The starting design is an 89-residue helical minibinder that lays its first two helices against an acylphosphatase from Gluconobacter.

Target: MVREIRLEGHFDPERLRAFAMARARLLAIEITEMSVSQTRFTARIEGEDVLLGMFEMACLLGPSGCLVTHVETCA

Starting design: SKMYLAMAKEVGANILKDAYDPNTTKEEVQIRIAQLAGFVESIDDPKNKKVRKVKKASRQLFKDSKKAKNNADLRIALKAYQAKMKEIL

A model of the two together, with the target as the first chain:
């Protein structure tokens, strides 16, 4: 299963990148592409569909210092 | 559901940390609380006693967050939520 995630908000890019990588390892999913800035987070992820969903929710809720203001749904 | 409940506790702790950050506004903290509450409400396991208790705790947190006047009020509500989560989990 492959999904794309696109979030907009107010981010600490280093913290969010580290969080995403740690969470992907925890959930045994792969991040094949990732881009993080102060306002955008995008990732392409592969793995079990349920675990991909948990990764998306984890990123939307995010670590401290990161606030999501908009979720862009990808088909 | 065990992973979802652990996430609800972890996110509560992260929001509490934000509530101590002088650069984080009350409104931003309230948005994160609303997002947490929405996540918890989406957990579909009605026969699980821990899920029901966590939903009750998140609903109380959300109610308290709407009454809050500043980050100090929000920290009180978040600390109560964290204490309840430790009791449940």
């Amino acid at each position: 299963m492959v999904r794309e995630i696109r979030l907009e908000g107010h981010f600490d890019p280093e913290r969010l990148r580290a969080f995403a990588m740690a969470r992907a390892r925890l959930l045994a999913i792969e991040i094949t592409e990732m881009s993080v800035s102060q306002t955008r987070f995008t990732a392409r992820i592969e793995g079990e569909d349920v675990l991909l969903g948990m990764f998306e929710m984890a990123c939307l809720l995010g670590p401290s210092g990161c606030l999501v203001t908009h979720v862009e749904t990808c088909a | 559901s065990k992973m979802y409940l652990a996430m609800a506790k972890e996110v509560g702790a992260n929001i509490l940390k934000d509530a101590y950050d002088p650069n984080t506004t009350k409104e931003e903290v309230q948005i994160r609380i609303a997002q947490l509450a929405g996540f918890v409400e989406s957990i579909d396991d009605p026969k699980n006693k821990k899920v029901r208790k966590v939903k009750k705790a998140s609903r109380q947190l959300f109610k308290d967050s709407k009454k809050a006047k500043n980050n100090a009020d929000l920290r009180i509500a978040l600390k109560a939520y964290q204490a309840k989560m430790k009791e449940i989990l």

Binder helix 1 runs from the target's helical Met54, Ala58 and Leu61 to the loop spanning Gly62 to Gly65, forming a salt bridge with Arg23 on the way. Helix 2 covers target Met57, Leu61 and Leu67 and hydrogen bonds to the backbone of that loop and the following strand. All structures and binding effects described here are computed predictions, not measurements. Each mutant is made from the best design so far, called the reference, and compared with it.

## Mutant 1: M3E

Binder Met3, in helix 1, rests on target Met54. With M3E, predicted association deteriorates sharply. No reliable bound arrangement emerges, possibly because a carboxylate is a poor partner for a nonpolar methionine.

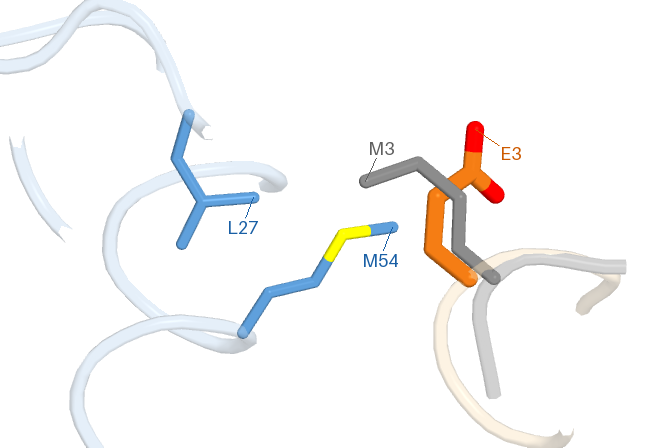
M3E beside target Leu27 and Met54, with the old side chain gray, the new one orange and target residues blue. The close-ups each come from a single predicted structure, whose polar contacts are dashed; the text goes by what most predictions agree on, which may be fewer bonds.

## Mutant 2: Q35N

Binder Gln35, in helix 2, hydrogen bonds to the backbone of target Val68. Against the reference, Q35N greatly lowers predicted affinity. The binder cannot be placed with confidence; asparagine keeps the amide but may be too short to reach the strand.

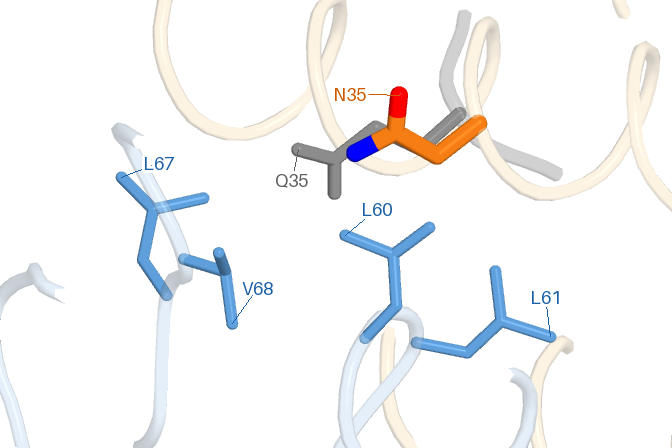
Q35N with target Leu60, Leu61, Leu67 and Val68.

## Mutant 3: T24F

Binder Thr24, in the loop after helix 1, has no lasting target contact. Modeled here is T24F, which appears to enhance binding greatly. The ring settles on target Gly65, where the absence of a side chain probably leaves backbone open to a flat aromatic face. This mutant becomes the reference.

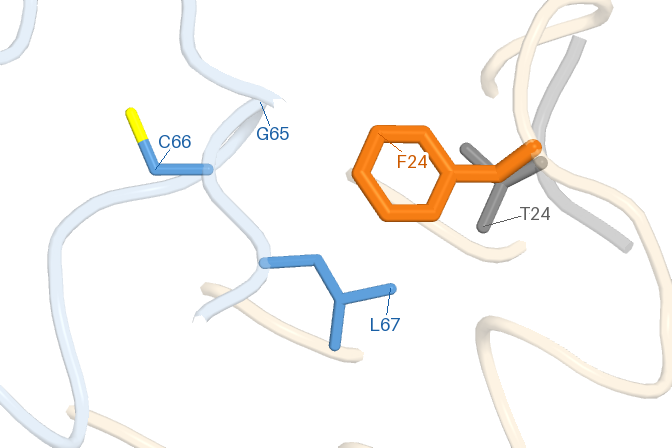
T24F with target Gly65, Cys66 and Leu67.

## Mutant 4: M7A/E10R/R32P

Binder Met7 contacts target Met57, Ala58 and Leu61, and binder Glu10 pairs with target Arg23. Binder Arg32 lies on target Leu67 and hydrogen bonds to the backbone of Leu61, Gly62, Pro63 and Cys66. With M7A/E10R/R32P, computed association weakens severely, and no dependable complex emerges. Lost packing, charge repulsion and a proline within helix 2 could each contribute.

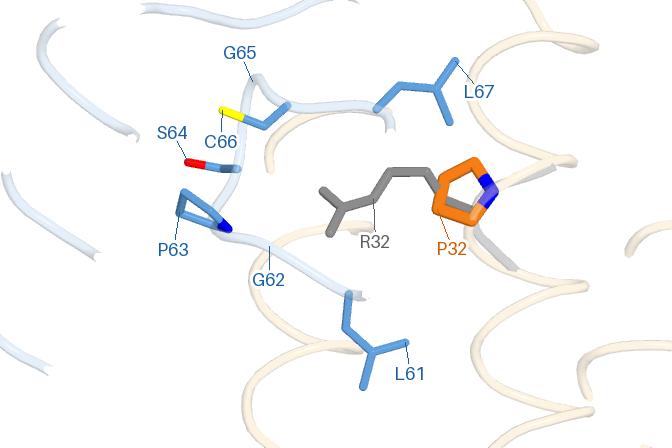
R32P, overlaid on the earlier design's pose, with target Leu61 through Leu67.

## Mutant 5: K17M/F24M/L36A

Binder Lys17 and Phe24 lie against target Ser64 and Gly65 respectively, while binder Leu36 grazes target Leu61. Relative to the reference, K17M/F24M/L36A lowers expected affinity steeply. The binding geometry becomes uncertain. Losing the ring is a plausible cause, but the edits' effects cannot be separated.

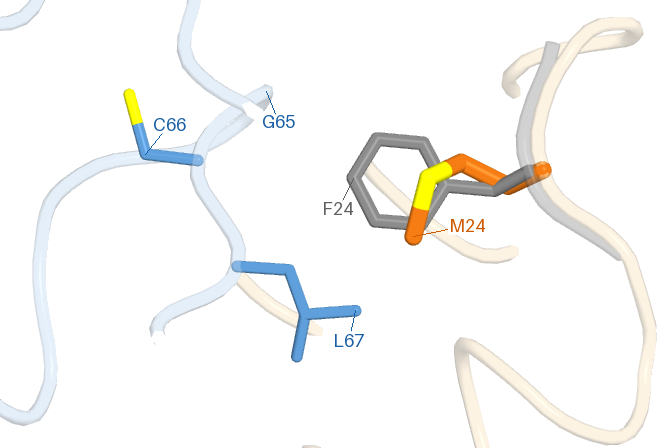
F24M, overlaid on the earlier design's pose, with target Gly65, Cys66 and Leu67.

## Mutant 6: F24A

F24A alone removes the binder ring that covers target Gly65. In the model, it appears to impair binding severely, leaving no convincing placement. A methyl group presumably cannot replace the ring's broad contact.

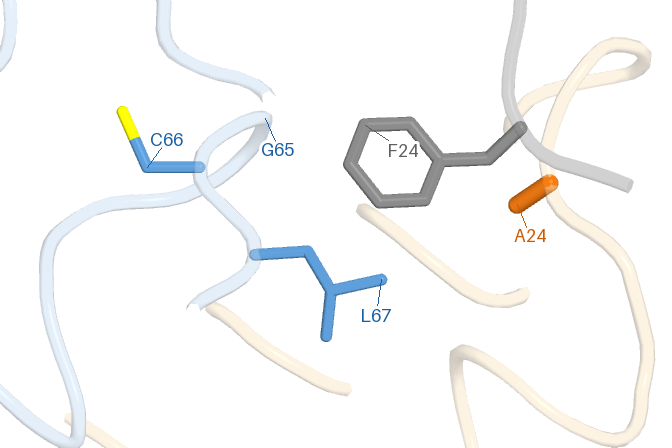
F24A with target Gly65, Cys66 and Leu67.

## Mutant 7: N14T

Binder Asn14, in helix 1, sits against target Pro63 and Ser64. With N14T, predicted association deteriorates greatly. Threonine keeps the Ser64 contact but loses Pro63, suggesting that its short, branched shape fits this loop poorly.

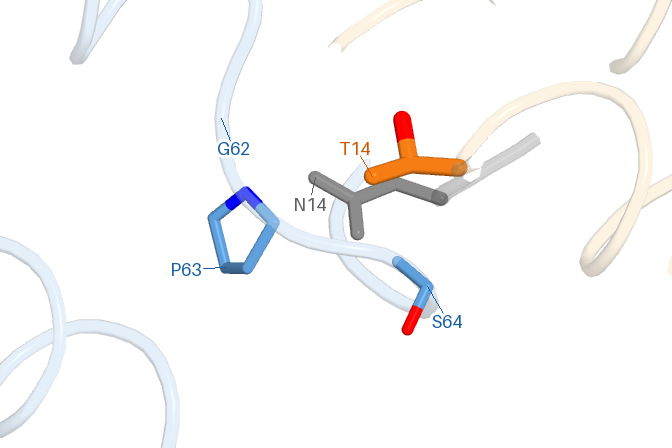
N14T with target Gly62, Pro63 and Ser64.

## Mutant 8: Y4L/E10R/K17M

Binder Tyr4, Glu10 and Lys17 meet target Met54, Arg23 and Ser64 respectively. Y4L/E10R/K17M drops computed affinity far below the reference, and the complex is poorly defined. Placing arginine opposite target Arg23 may turn attraction into repulsion, although E10R is not tested alone.

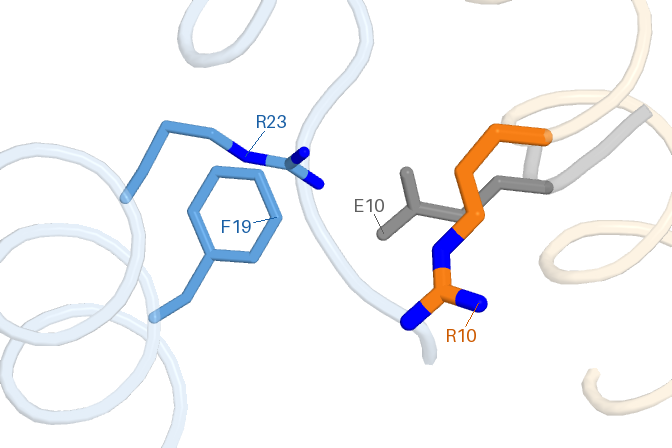
E10R with target Phe19 and Arg23.

## Mutant 9: N14D

N14D puts a charge on the binder side chain touching target Pro63 and Ser64, with little change of shape. Modeled binding appears impaired. Aspartate keeps both contacts, but binder Met7 loses target Leu61. Together with N14T, this suggests that the site prefers both asparagine's shape and its neutral amide, which can donate hydrogen bonds.

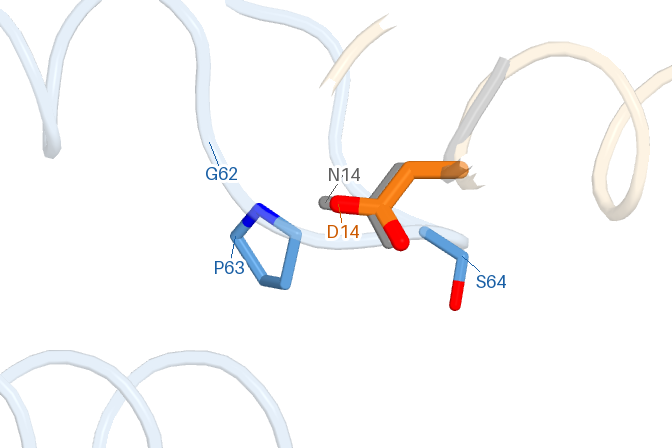
N14D with target Gly62, Pro63 and Ser64.

## Mutant 10: V11S/K17E/M85L

Binder Val11 touches target Leu61, binder Lys17 touches target Ser64, and Met85 in binder helix 4 has no stable contact. With V11S/K17E/M85L, predicted association improves. Ser11 retains the Leu61 contact, and Leu85 stays off the interface. Glu17 forms a salt bridge with target Arg15 and a hydrogen bond to Ser64, while binder Asn14 gains one to the backbone of target Gly62. These polar contacts may explain the gain, though no edit is isolated. All three enter the reference.

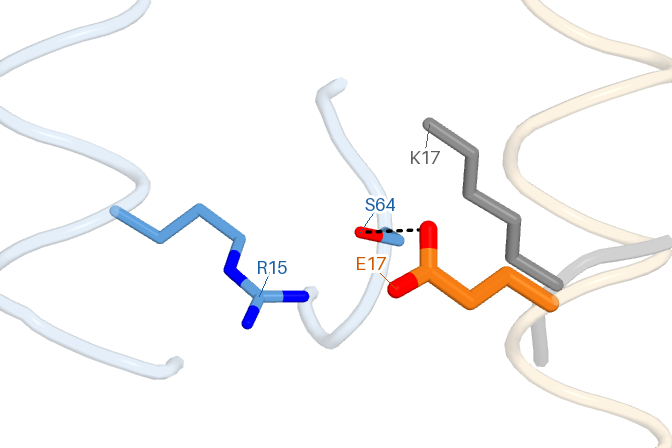
K17E with target Arg15 and Ser64.

## Mutant 11: D21S

Binder Asp21 is a loop residue without a regular target partner. D21S keeps expected affinity near baseline. Ser21 also finds no partner, and new hydrogen bonds between binder Asn14 and target Ser64 bring no evident benefit. The reference is unchanged.

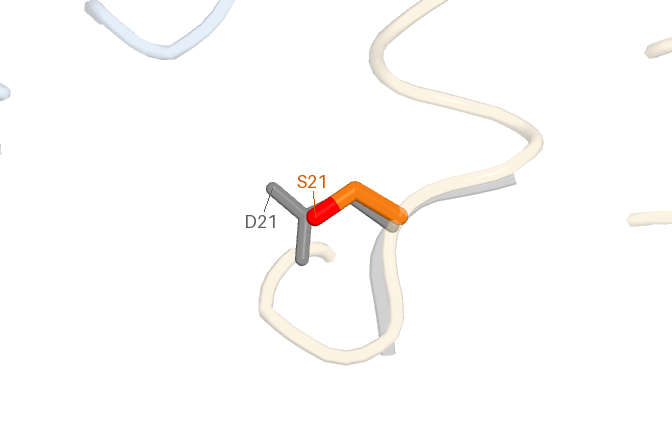
D21S, with no target residue near enough to draw.

## Mutant 12: Y4E

Binder Tyr4, in helix 1, leans on target Met54. Modeled here is Y4E, which appears to enhance binding. Glutamate only brushes Met54, so the contacts do not explain the gain; an acidic residue may simply suit the helix's amino-terminal end. The edit is carried forward.

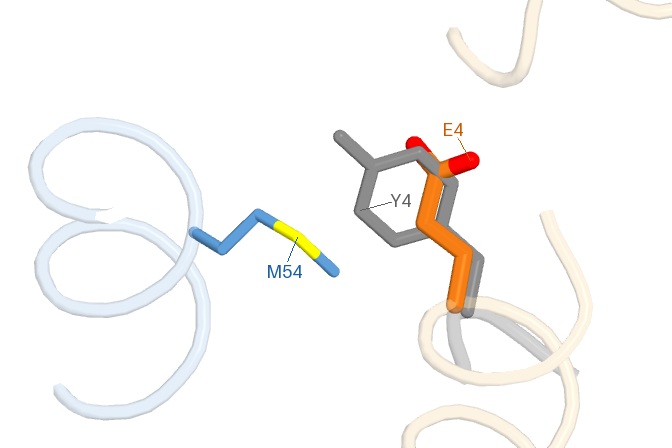
Y4E with target Met54.

## Mutant 13: A34K/F62L/N71L

Binder Ala34, Phe62 and Asn71, in helices 2, 3 and 4, make no persistent target contacts. With A34K/F62L/N71L, predicted association seems to hold. The replacements also stay off the target, which probably explains the tolerance. They are not retained.

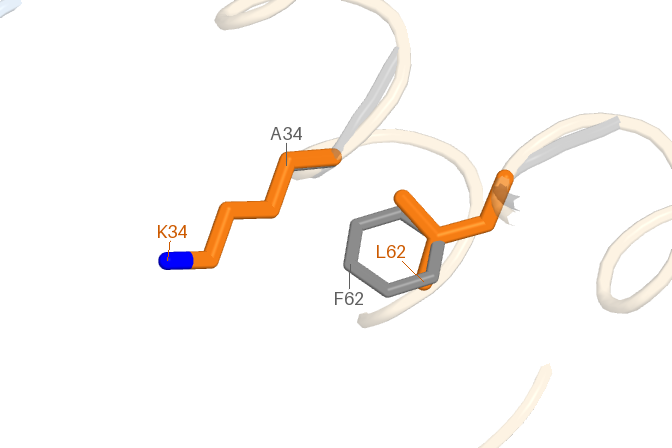
A34K and F62L, with no target residue near enough to draw.

## Mutant 14: E28D

Binder Glu28, in helix 2, rests against target Leu67. E28D keeps computed affinity about level with the reference. Aspartate preserves the contact and the charge, so the extra length seems unnecessary. The reference keeps Glu28.

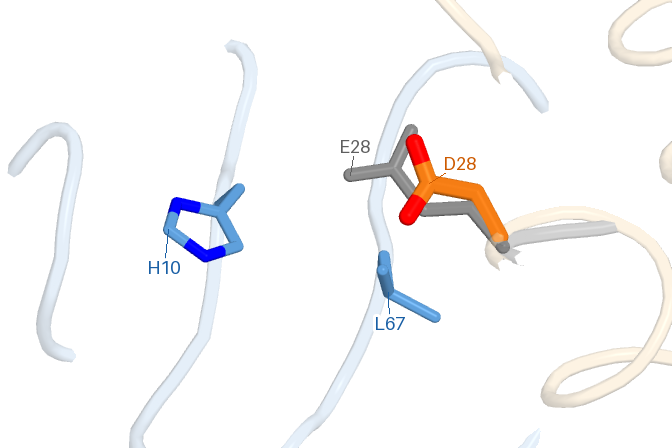
E28D with target His10 and Leu67.

## Mutant 15: Y81F

Binder Tyr81, in helix 4, has no sustained contact with the target. When modeled, Y81F appears to impair binding. Phenylalanine makes none either, so interface contacts offer no explanation. The hydroxyl might support the binder's own fold.

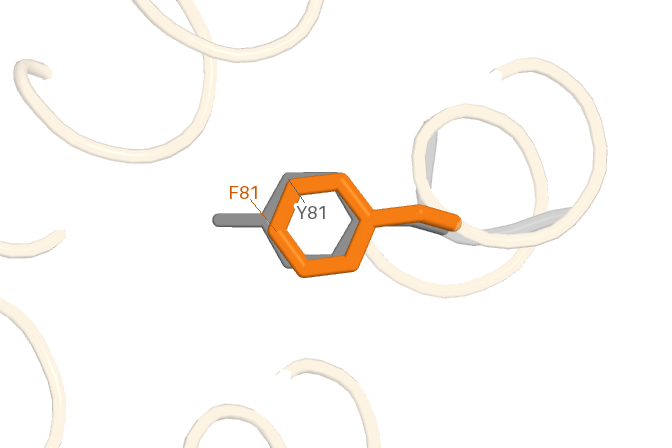
Y81F, with no target residue near enough to draw.

## Mutant 16: D18T

Binder Asp18, in helix 1, touches target Ser64 and hydrogen bonds to the backbone of Gly65. With D18T, predicted association deteriorates sharply. Threonine merely skims both residues, and the missing hydrogen bond probably loosens the hold on this loop.

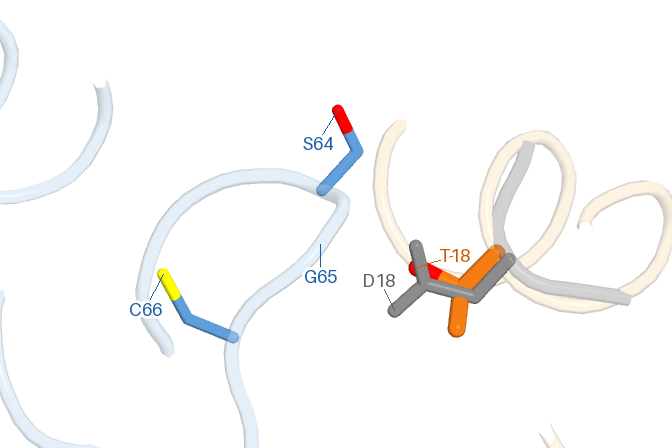
D18T with target Ser64, Gly65 and Cys66.

## Mutant 17: F39E

Binder Phe39, in helix 2, covers target Met57 and Leu61. Against the reference, F39E greatly lowers expected affinity. Glutamate still reaches both, and binder Glu4 now rests on target Met54. However, binder Met3 loses target Met54, and binder Met7 loses target Met57 and Ala58. A charge in this hydrophobic patch likely disturbs the packing around it.

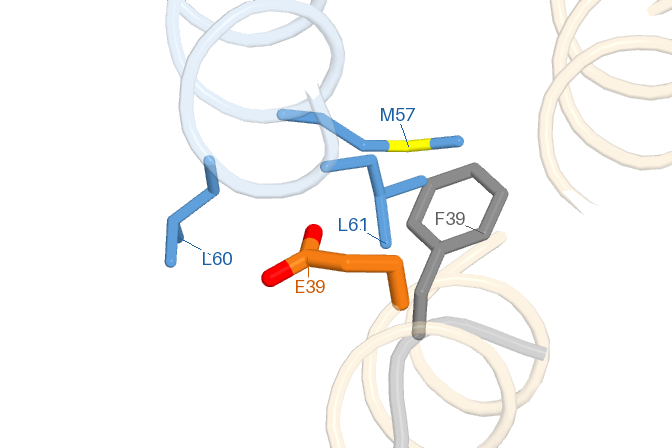
F39E with target Met57, Leu60 and Leu61.

## Mutant 18: E28R

E28R lengthens the binder side chain on target Leu67 and reverses its charge. In the model, it appears to impair binding severely. Arginine keeps that contact and also reaches target His10. Since aspartate is tolerated, added bulk or positive charge is the likely problem.

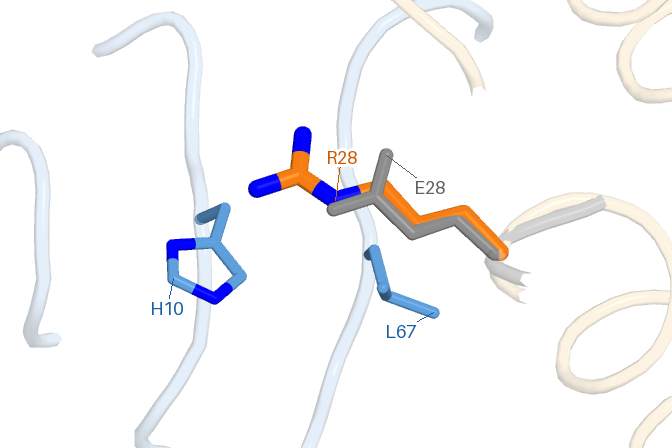
E28R with target His10 and Leu67.

## Mutant 19: S11D/F24H/I31L

Binder Ser11, Phe24 and Ile31 contact target Leu61, Gly65 and Leu67 respectively. With S11D/F24H/I31L, computed association weakens greatly, and no trustworthy binding mode remains. A charge beside leucine, a smaller and more polar ring, and altered branching could each play a part.

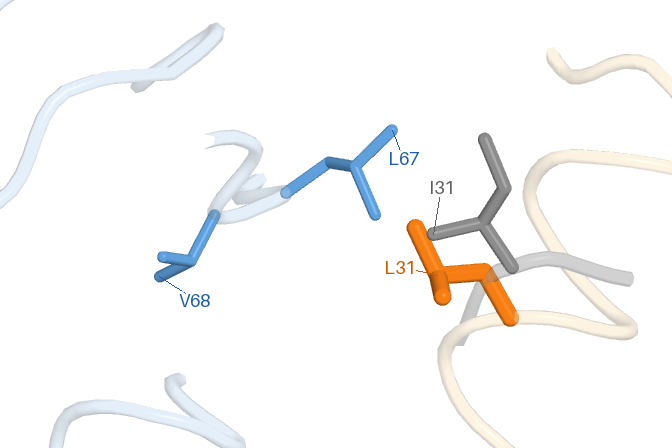
I31L with target Leu67 and Val68.

## The final design and what the target wants

The best design is mutant 12, which carries Y4E/V11S/K17E/T24F/M85L. It is predicted to bind far better than the start, with a confidently modeled interface.

Final design: SKMELAMAKESGANILEDAYDPNFTKEEVQIRIAQLAGFVESIDDPKNKKVRKVKKASRQLFKDSKKAKNNADLRIALKAYQAKLKEIL

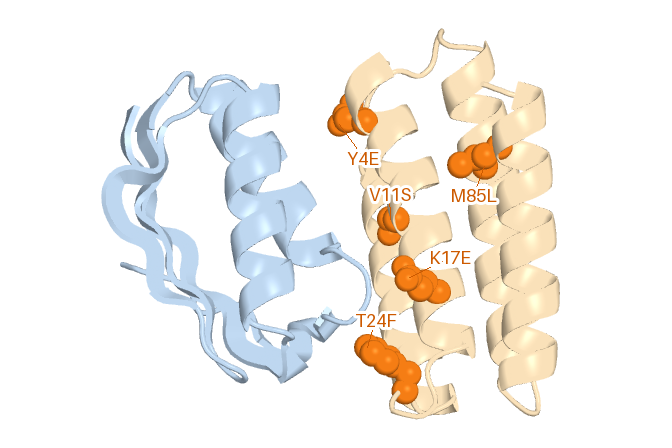
The final complex, with the target pale blue, the binder pale orange and side chains that differ from the start as orange spheres.

The predictions favor nonpolar side chains over the target's Met54, Met57, Ala58 and Leu61, supplied by binder Met3, Met7 and Phe39 with Leu36 alongside. They also favor phenylalanine at binder position 24, lying on target Gly65.

Along the target's loop and strand, they favor polar groups with the right reach to bond to backbone: binder Asn14, Asp18, Arg32 and Gln35. Beside target Leu67, binder Ile31 provides packing and position 28 accepts either acidic residue. Binder Glu10 pairs with target Arg23, and binder Glu17 bonds to target Ser64, although its salt bridge to Arg15 is not seen in the final model. The preferences at binder positions 7, 10, 11, 17, 31, 32 and 36 rest only on contacts and combined edits.

The predictions argue against glutamate at binder positions 3 and 39, arginine at 28 and removal of the ring at 24. Even the modest edits N14T, N14D, D18T and Q35N are disfavored, as is Y81F away from the interface. Charge is best judged site by site: glutamate improves predicted binding at position 4, right beside position 3, where it is strongly disfavored.